Student: The target is a DUF6082 family protein from Streptomyces: MQLLKANQLICTLSLRDRLGFVRDGDLPFFASMVMSSDVCRRYWNRFGDLRAQEAEGNERAEHFTRVLDQAARSHPQAQTTAA

The starting antibody Fv, numbered sequentially along each chain, is: VH: QVQLVQSGAEVKKPGSSVKVSCKASGGSFSNSIISWVRQAPGQGLEWMGGIIVSLGGTNYAQKFQGRVTITADESTSTAYMELSSLRSEDTAVYYCARSIGPLFGPAFGVWGQGTTVTVSS VL: QSVLTQPPSVSEAPRQRVTISCSGSSSDFEDDSVNWYQQLPGKAPKLLIYYNNKRPSGVSDRFSGSKSGTSASLAISGLQSEDEADYYCAAPDRSRNEYVFGGGTQLTVL

Predicted complex (target, then binder):
């Protein structure tokens, strides 16, 4: 249930980003909030590479994945505790 | 009608903590961003932090990092802000505010009525 | 650290048009969403403009927003006495992961 909720949240953000409802300057702010959640970081550790693979060939989706990945890697608990 | 209703006024001593509640009614609560914004007497608006209600993702202003905790309870549609180690300069009106849609820009379209917190010795 | 700079006050006659500026301190501001809030005396803030130039449902078309480079503007046409309020711009600060308000502008309708 928790990983399903994380997937739903990240998919919602991804959809809004693809539809032009998220400006480039706003995405890092949202990504930081998402990745402050332990569950979302665990989700990203397990499925982030798959999402990056799915994004290949789509510039907007590649940008989205890079921003979320940067937010996940930059979080203090990601640097001191395993996901 | 979407509404945010906050808990009542509080008078606190320096060094104590306060926890303000913000109950949402009408409209979606999940995937909303709830922010806490304060305003000292005669001063401007100051963002304290915010939460994505689903799964509890938060950002905090550096000024309040370590003293503020923002939480949400989806089952009661209620967000909370707790500020610890209170000082006289924390005397302010504290507002909660909700994003205009699920993760829709950091724009806050619905505001609570405000909660006055007075910190005095 | 981003700073949003607004003039402390502006004034203009009834029925006229006024603009309130909001300047960002870095080029990152160009990519940010700028929002505008009105605060009437003794009231909670109210969202007037989001996403630089969009109006929420129920906000008069006398209010408009624009943004160019590191500067954003709120324009109010057909000024009325009930427009006397404090006006705040706001935007995210991606370097600190914070939401930042400008210092506020007090509008007087003479």
């Amino acid at each position: 249930m928790q990983l399903l909720k994380a997937n739903q949240l990240i998919c919602t953000l991804s959809l809004r980003d693809r539809l032009g409802f998220v400006r480039d300057g706003d995405l890092p702010f949202f990504a930081s909030m998402v990745m402050s959640s332990d569950v979302c970081r665990r989700y990203w550790n397990r499925f982030g590479d798959l999402r990056a693979q799915e994004a290949e060939g789509n510039e907007r989706a590649e940008h989205f994945t890079r921003v979320l990945d940067q937010a996940a890697r930059s979080h203090p608990q990601a640097q001191t505790t395993a996901a | 009608q979407v509404q945010l209703v906050q808990s009542g006024a509080e008078v606190k001593k320096p060094g104590s903590s306060v926890k303000v509640s913000c109950k949402a009614s009408g409209g979606s609560f999940s995937n909303s961003i709830i922010s806490w914004v304060r305003q000292a007497p005669g001063q401007g608006l100051e963002w304290m932090g915010g939460i994505i209600v689903s799964l509890g993702g938060t950002n905090y202003a550096q000024k309040f990092q370590g003293r503020v905790t923002i939480t949400a309870d989806e089952s009661t549609s209620t967000a909370y802000m707790e500020l610890s180690s209170l000082r006289s300069e924390d005397t302010a009106v504290y507002y909660c505010a909700r994003s205009i849609g699920p993760l829709f820009g950091p724009a806050f379209g619905v505001w609570g009525q405000g909660t006055t917190v007075t910190v005095s010795s | 650290q981003s700073v949003l700079t607004q003039p402390p006050s502006v004034s203009e006659a009834p029925r006229q048009r006024v603009t309130i500026s909001c300047s960002g301190s870095s080029s990152d501001f160009e990519d940010d969403s700028v929002n505008w809030y009105q605060q009437l005396p003794g009231k909670a803030p109210k969202l007037l403009i989001y996403y630089n130039n969009k109006r929420p449902s129920g906000v008069s078309d006398r209010f408009s927003g624009s943004k160019s480079g590191t500067s954003a503007s709120l324009a109010i046409s057909g000024l009325q006495s009930e427009d006397e309020a404090d006006y705040y711009c706001a935007a995210p600060d991606r370097s600190r992961n914070e939401y930042v308000f400008g210092g506020g502008t007090q509008l007087t309708v003479l």

Tutor: However plausible they seem, all structures and binding effects here are computed, not measured.

Student: VL Asp31 makes a backbone-to-backbone hydrogen bond with target Gly25. Is binding diminished in the D31M variant?

Tutor: No, predicted binding is undiminished. Methionine finds no lasting partner, but VL Glu30 now meets target Gly25, perhaps compensating. The starting design remains our baseline.

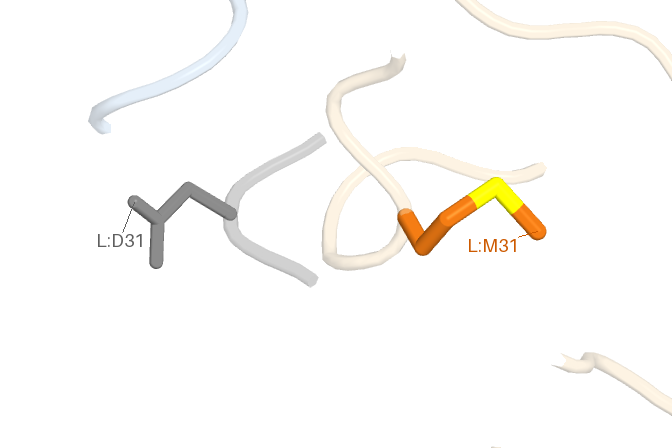
VL D31M, with the old binder overlaid on the new pose: old side chain gray, new orange, and no target residue (otherwise blue) near enough to draw. Here and below, any dashes link polar atoms that lie close in one sampled model; the text counts only contacts that most of the models share.

Student: VH Gly57 grazes target Met33, Ser36 and Ser37. G57D would impair recognition: true?

Tutor: True, predicted recognition suffers severely. No reliable pose emerges, so crowding by the charged side chain is only a guess.

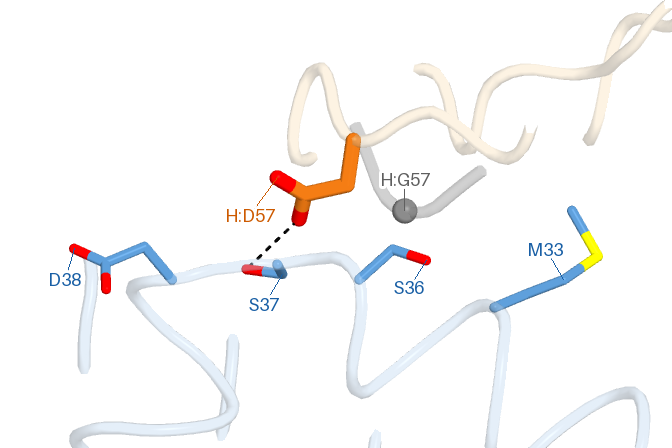
VH G57D with target Met33, Ser36, Ser37 and Asp38.

Student: VH Leu55 rests on target Lys5 and Ala6, its backbone hydrogen-bonded to Ser37. Is L55I a gain-of-affinity swap?

Tutor: Yes, predicted affinity improves. Isoleucine keeps that bond and settles against target Leu9, Val34, Ser37 and Cys40. Branching nearer the backbone probably suits this largely nonpolar patch. This becomes the baseline.

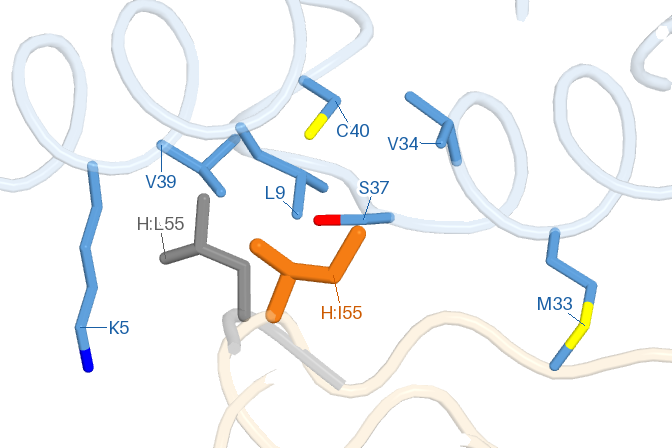
VH L55I with target Lys5, Leu9, Val34, Ser37 and Cys40.

Student: VH Leu103 lies against target Leu9, Thr12 and Leu13. Would L103Q strengthen the grip?

Tutor: No, modelled binding stays roughly level. Glutamine only brushes target Arg16 and Phe21, suggesting that leucine's contacts are dispensable.

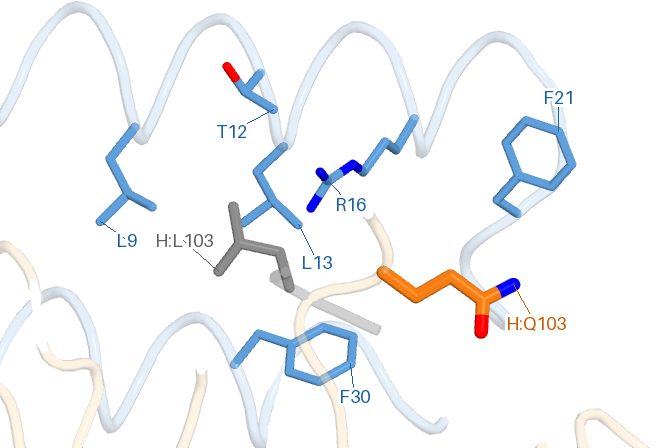
VH L103Q with target Leu9, Thr12, Leu13, Arg16 and Phe21.

Student: Is complex formation favoured or disfavoured by VH L103R, which replaces that same leucine with a charge?

Tutor: Neither, in the prediction. Arginine touches target Thr12, while VH Phe104 takes up Leu9, Thr12 and Leu13 on the target, possibly covering for the leucine.

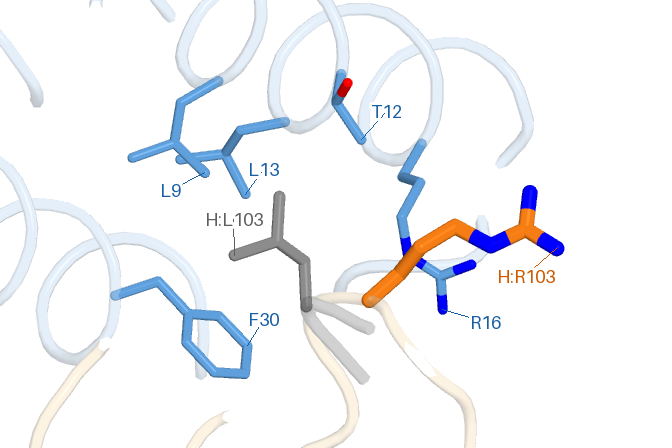
VH L103R with target Leu9, Thr12 and Leu13.

Student: VL Ser33 hydrogen-bonds to target Asp26. Does S33Y diminish binding?

Tutor: No, computed binding holds. Tyrosine also bonds to target Asp26 and leans on it and Arg23. VH Asn59 loses hydrogen bonds, however, which may offset the added contact.

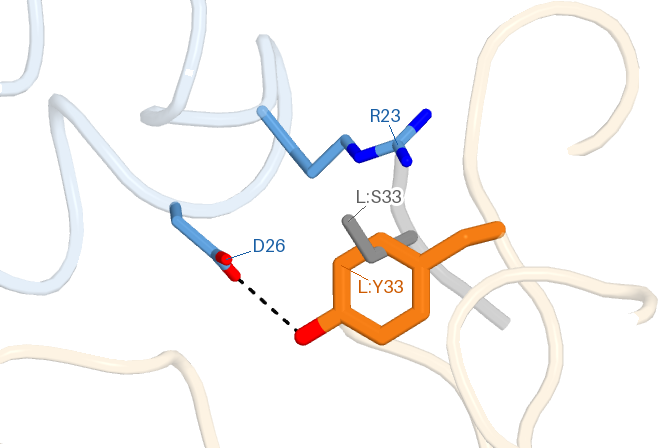
VL S33Y with target Arg23 and Asp26.

Student: In the baseline, VH Phe104 sits against target Arg16. F104L would impair recognition: true?

Tutor: Not true; predicted recognition stays steady. Leucine meets target Phe21 instead, apparently an even trade.

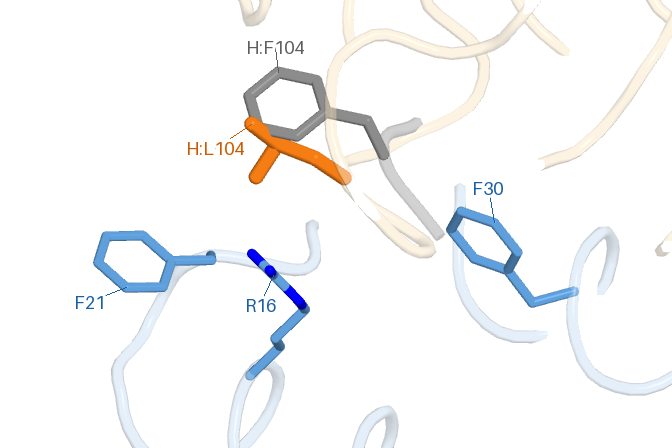
VH F104L with target Arg16, Phe21 and Phe30.

Student: VH Asn31 has no stable target contact, while VH Ile55 occupies the patch around target Leu9 and Cys40. Do N31S and I55H together gain affinity?

Tutor: No, they reduce predicted affinity. Ser31 stays unengaged. Histidine touches target Lys5 and Leu9 and bonds to the Lys5 backbone, giving up Val34, Ser37 and Cys40. That loss is the likelier cause, though neither swap is isolated.

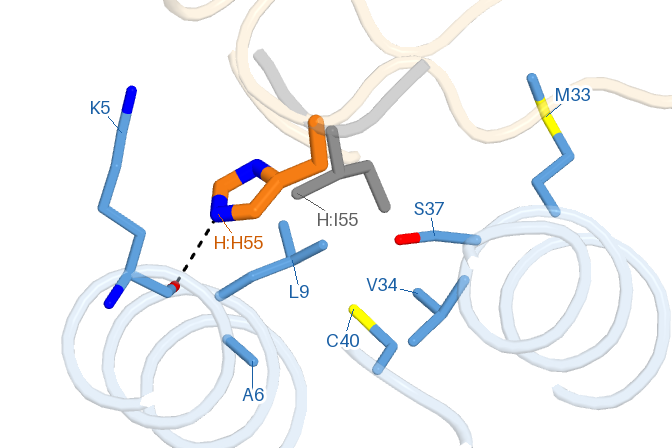
VH I55H with target Lys5, Leu9, Val34, Ser37 and Cys40.

Student: Would VH G57N, at the glycine skimming target Met33, Ser36 and Ser37, strengthen the grip?

Tutor: No, the modelled grip weakens sharply, leaving no trustworthy pose. Asparagine is neutral, so size or shape may matter more here than charge.

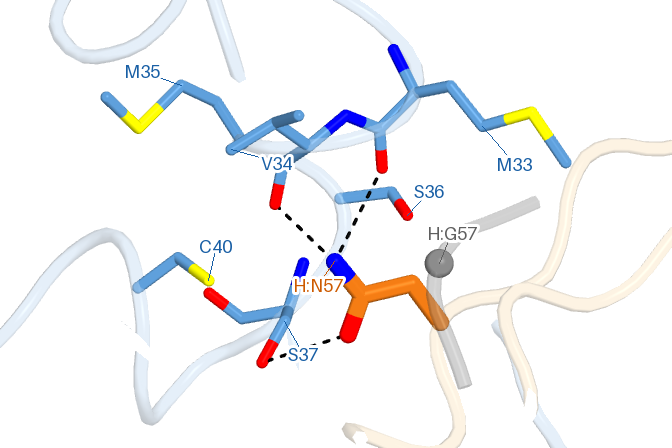
VH G57N with target Met33, Ser36 and Ser37.

Student: Back to VH Leu103, on target Leu9, Thr12 and Leu13. Does L103M favour or disfavour the complex?

Tutor: Neither; predicted formation is essentially unaffected. Methionine contacts target Thr12, Leu13 and Arg16, with a backbone hydrogen bond to Arg16. This position seems to tolerate varied chemistry.

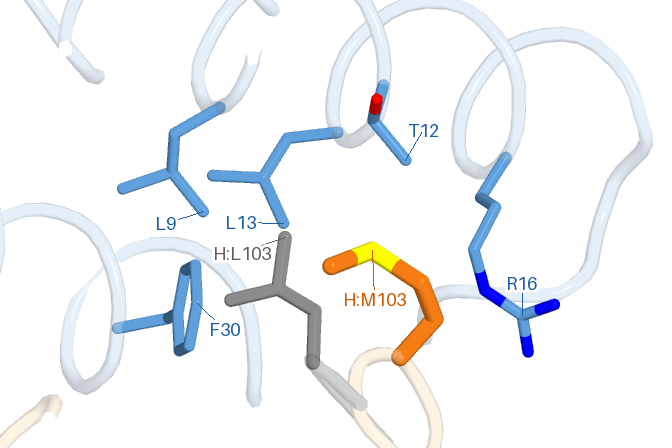
VH L103M with target Thr12, Leu13 and Arg16.

Student: VH Asn59 hydrogen-bonds to target Ser32 and the Phe29 backbone and touches Met33; VL Ser33 bonds to target Asp26. Is binding diminished with VH N59Y plus VL S33W?

Tutor: Yes, predicted binding is greatly diminished, and the pose is uncertain. Bulky rings may not fit where small polar groups sit, but either swap could be responsible.

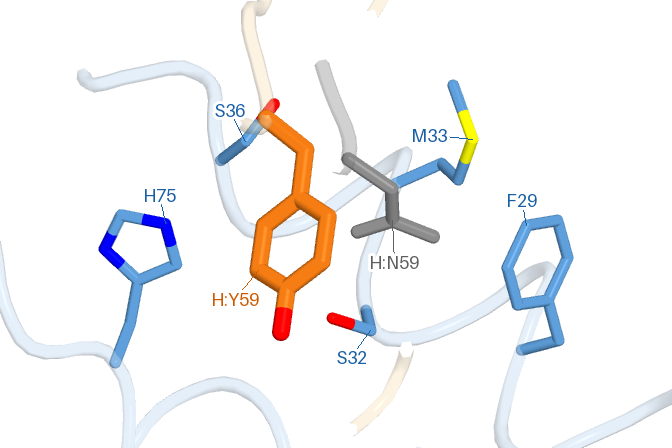
VH N59Y with target Phe29, Ser32 and Met33.

Student: VH Ile33 contacts target Phe30 and Met33; VH Ile55 contacts target Leu9, Val34, Ser37 and Cys40. I33A with I55F would impair recognition: true?

Tutor: True, and the predicted loss is large. Alanine loses its hold, while phenylalanine spreads over target Lys5, Ala6, Leu9, Ser37, Val39 and Cys40. The salt bridge from VH Glu74 to target Lys5 also disappears. The wider contact apparently cannot repay these losses, though blame cannot be divided.

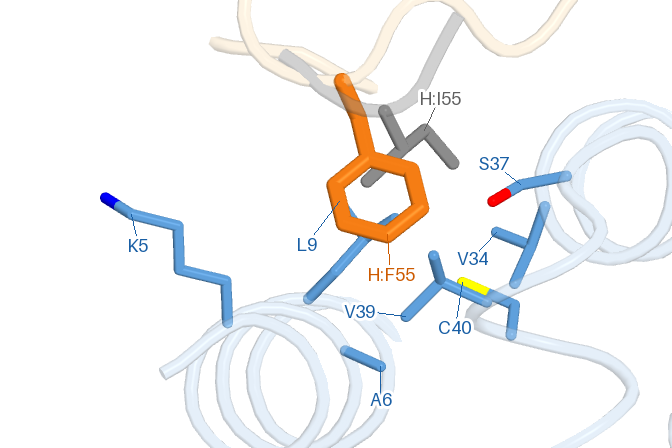
VH I55F with target Lys5, Ala6, Leu9, Val39 and Cys40.

Student: Is VH G57S, at the glycine beside target Met33, Ser36 and Ser37, a gain-of-affinity swap?

Tutor: No, computed affinity is about unchanged. Serine bonds to the target's Met33 backbone and nestles against Ser36 and Ser37. It seems small enough to fit, although VH Ile55 loses some contacts.

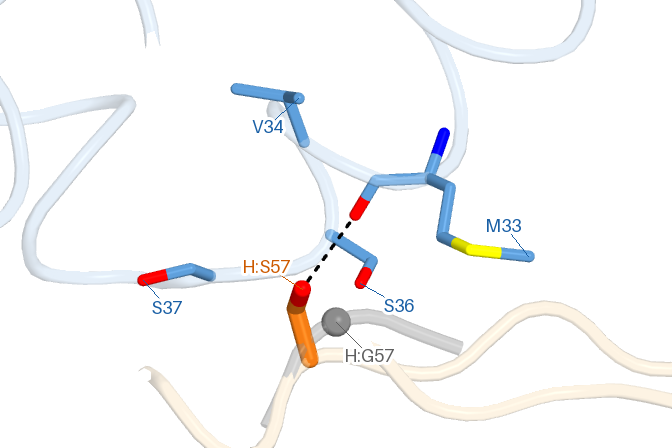
VH G57S with target Met33, Val34, Ser36 and Ser37.

Student: Would VH I55R strengthen the grip where isoleucine meets target Leu9, Val34, Ser37 and Cys40?

Tutor: No, the predicted grip is far weaker. Arginine touches target Lys5 and Leu9 and bonds to the Lys5 backbone, but abandons the rest, and the VH Glu74 salt bridge goes. A positive charge probably sits poorly between a lysine and a nonpolar patch.

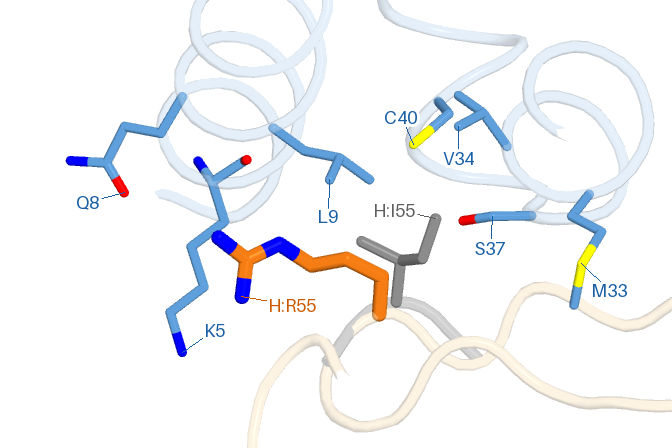
VH I55R with target Lys5, Leu9, Val34 and Cys40.

Student: Is complex formation favoured or disfavoured by VH G57L, where glycine lightly touches target Met33, Ser36 and Ser37?

Tutor: Strongly disfavoured in the prediction, with no dependable pose. Charged, polar and nonpolar replacements larger than serine all fare badly, which suggests a lack of room.

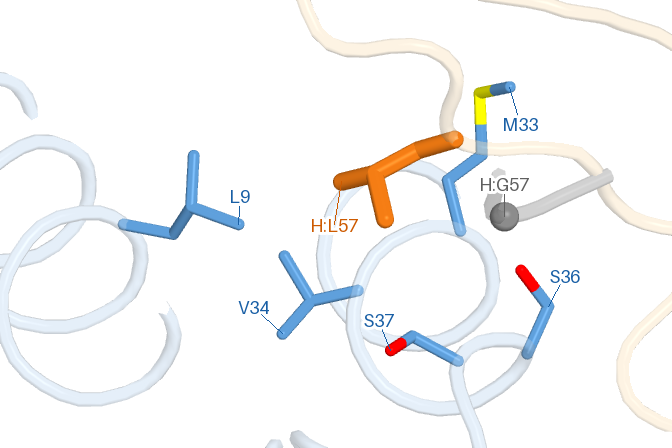
VH G57L with target Met33, Val34, Ser36 and Ser37.

Student: VH Gly105 just brushes target Asp26 and Phe30. Is binding diminished in the G105I variant?

Tutor: No, predicted binding is enhanced. Isoleucine itself only grazes target Arg16 and Phe30, but VH Phe104 now lies against target Leu9, Leu13 and Phe30. Replacing a flexible glycine may steer that ring onto the hydrophobic surface. G105I joins L55I in the baseline.

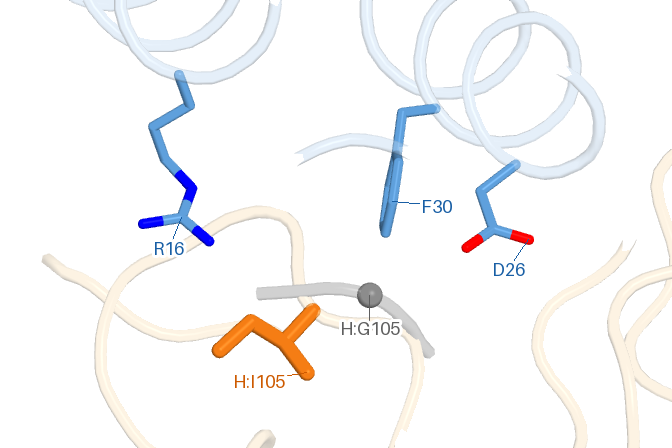
VH G105I with target Arg16, Asp26 and Phe30.

Student: VH Pro106 rests on target Asp26 and Phe30, and VH Gly57 still skims target Met33, Ser36 and Ser37. G57S with P106K would impair recognition: true?

Tutor: True, modelled recognition falls steeply, even though lysine forms a salt bridge with target Asp26 and touches Phe29 and Phe30. Serine again bonds to the target's Met33 backbone, while VH Ile55 and Asn59 lose contacts. G57S alone is neutral on the earlier baseline, so suspicion falls on losing proline's loop-shaping ring.

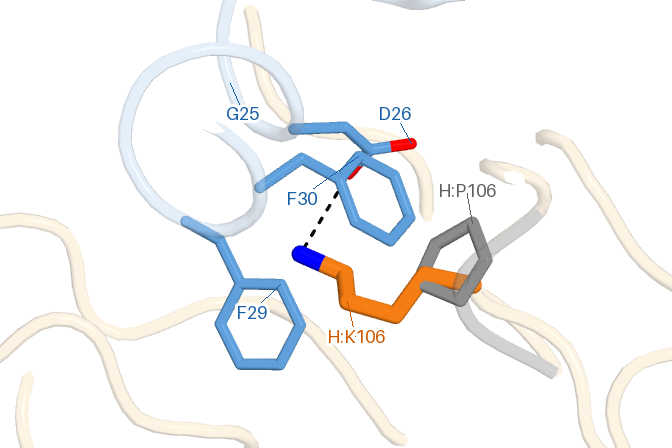
VH P106K with target Asp26, Phe29 and Phe30.

Student: VH Ile55 now touches target Leu9, Ser37 and Cys40, while VL Asn52 has no steady partner. Do VH I55V and VL N52D gain affinity?

Tutor: Yes, predicted affinity improves, and both enter the baseline. Valine keeps those contacts and the backbone bond to target Ser37, and adds Val39. Aspartate forms a salt bridge with target Arg23. Either or both could explain the gain.

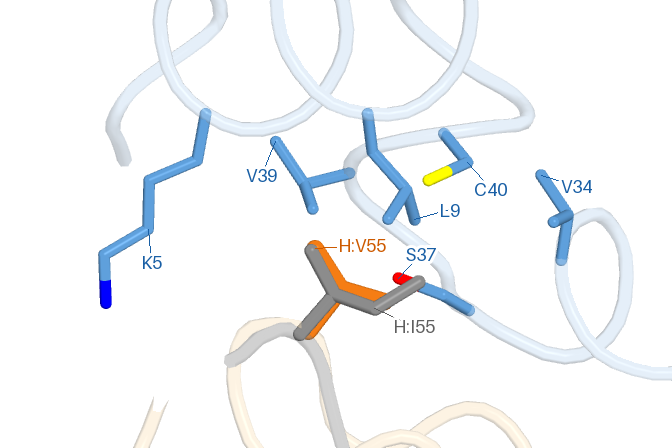
VH I55V with target Leu9, Ser37, Val39 and Cys40.

Student: Which design is best overall?

Tutor: The one carrying VH L55V, VH G105I and VL N52D, predicted to be far better than the start, with a confidently modelled interface: VH: QVQLVQSGAEVKKPGSSVKVSCKASGGSFSNSIISWVRQAPGQGLEWMGGIIVSVGGTNYAQKFQGRVTITADESTSTAYMELSSLRSEDTAVYYCARSIGPLFIPAFGVWGQGTTVTVSS VL: QSVLTQPPSVSEAPRQRVTISCSGSSSDFEDDSVNWYQQLPGKAPKLLIYYDNKRPSGVSDRFSGSKSGTSASLAISGLQSEDEADYYCAAPDRSRNEYVFGGGTQLTVL

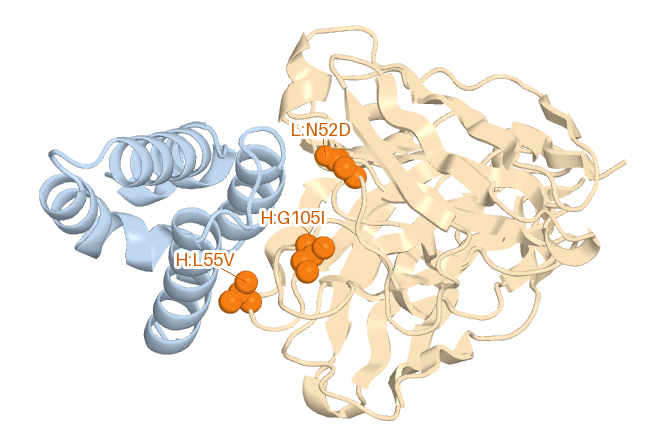
The final complex, target pale blue and binder pale orange, with side chains that differ from the start as orange spheres.

Student: What does this target want from a binder?

Tutor: The predictions favour hydrophobic cover for its helices: VH Ile33, Trp47, Ile52, Phe104 and Pro106 over target Leu9, Leu13, Phe29, Phe30, Met33 and Val34. They also favour a compact, beta-branched residue at VH 55 and isoleucine over glycine at VH 105.

Polar partners complete the modelled site. VH Asn59 and VL Asn97 bond to target Ser32, and VL Ser33 to target Asp26, while the acidic VH Glu74 and VL Asp52 pair with target Lys5 and Arg23 respectively.

VH 103 is forgiving, but the predictions argue against anything larger than serine at VH 57 and against arginine at VH 55. Paired swaps also cast doubt on rings at VH 55, alanine at VH 33, lysine at VH 106, and VH Tyr59 combined with VL Trp33.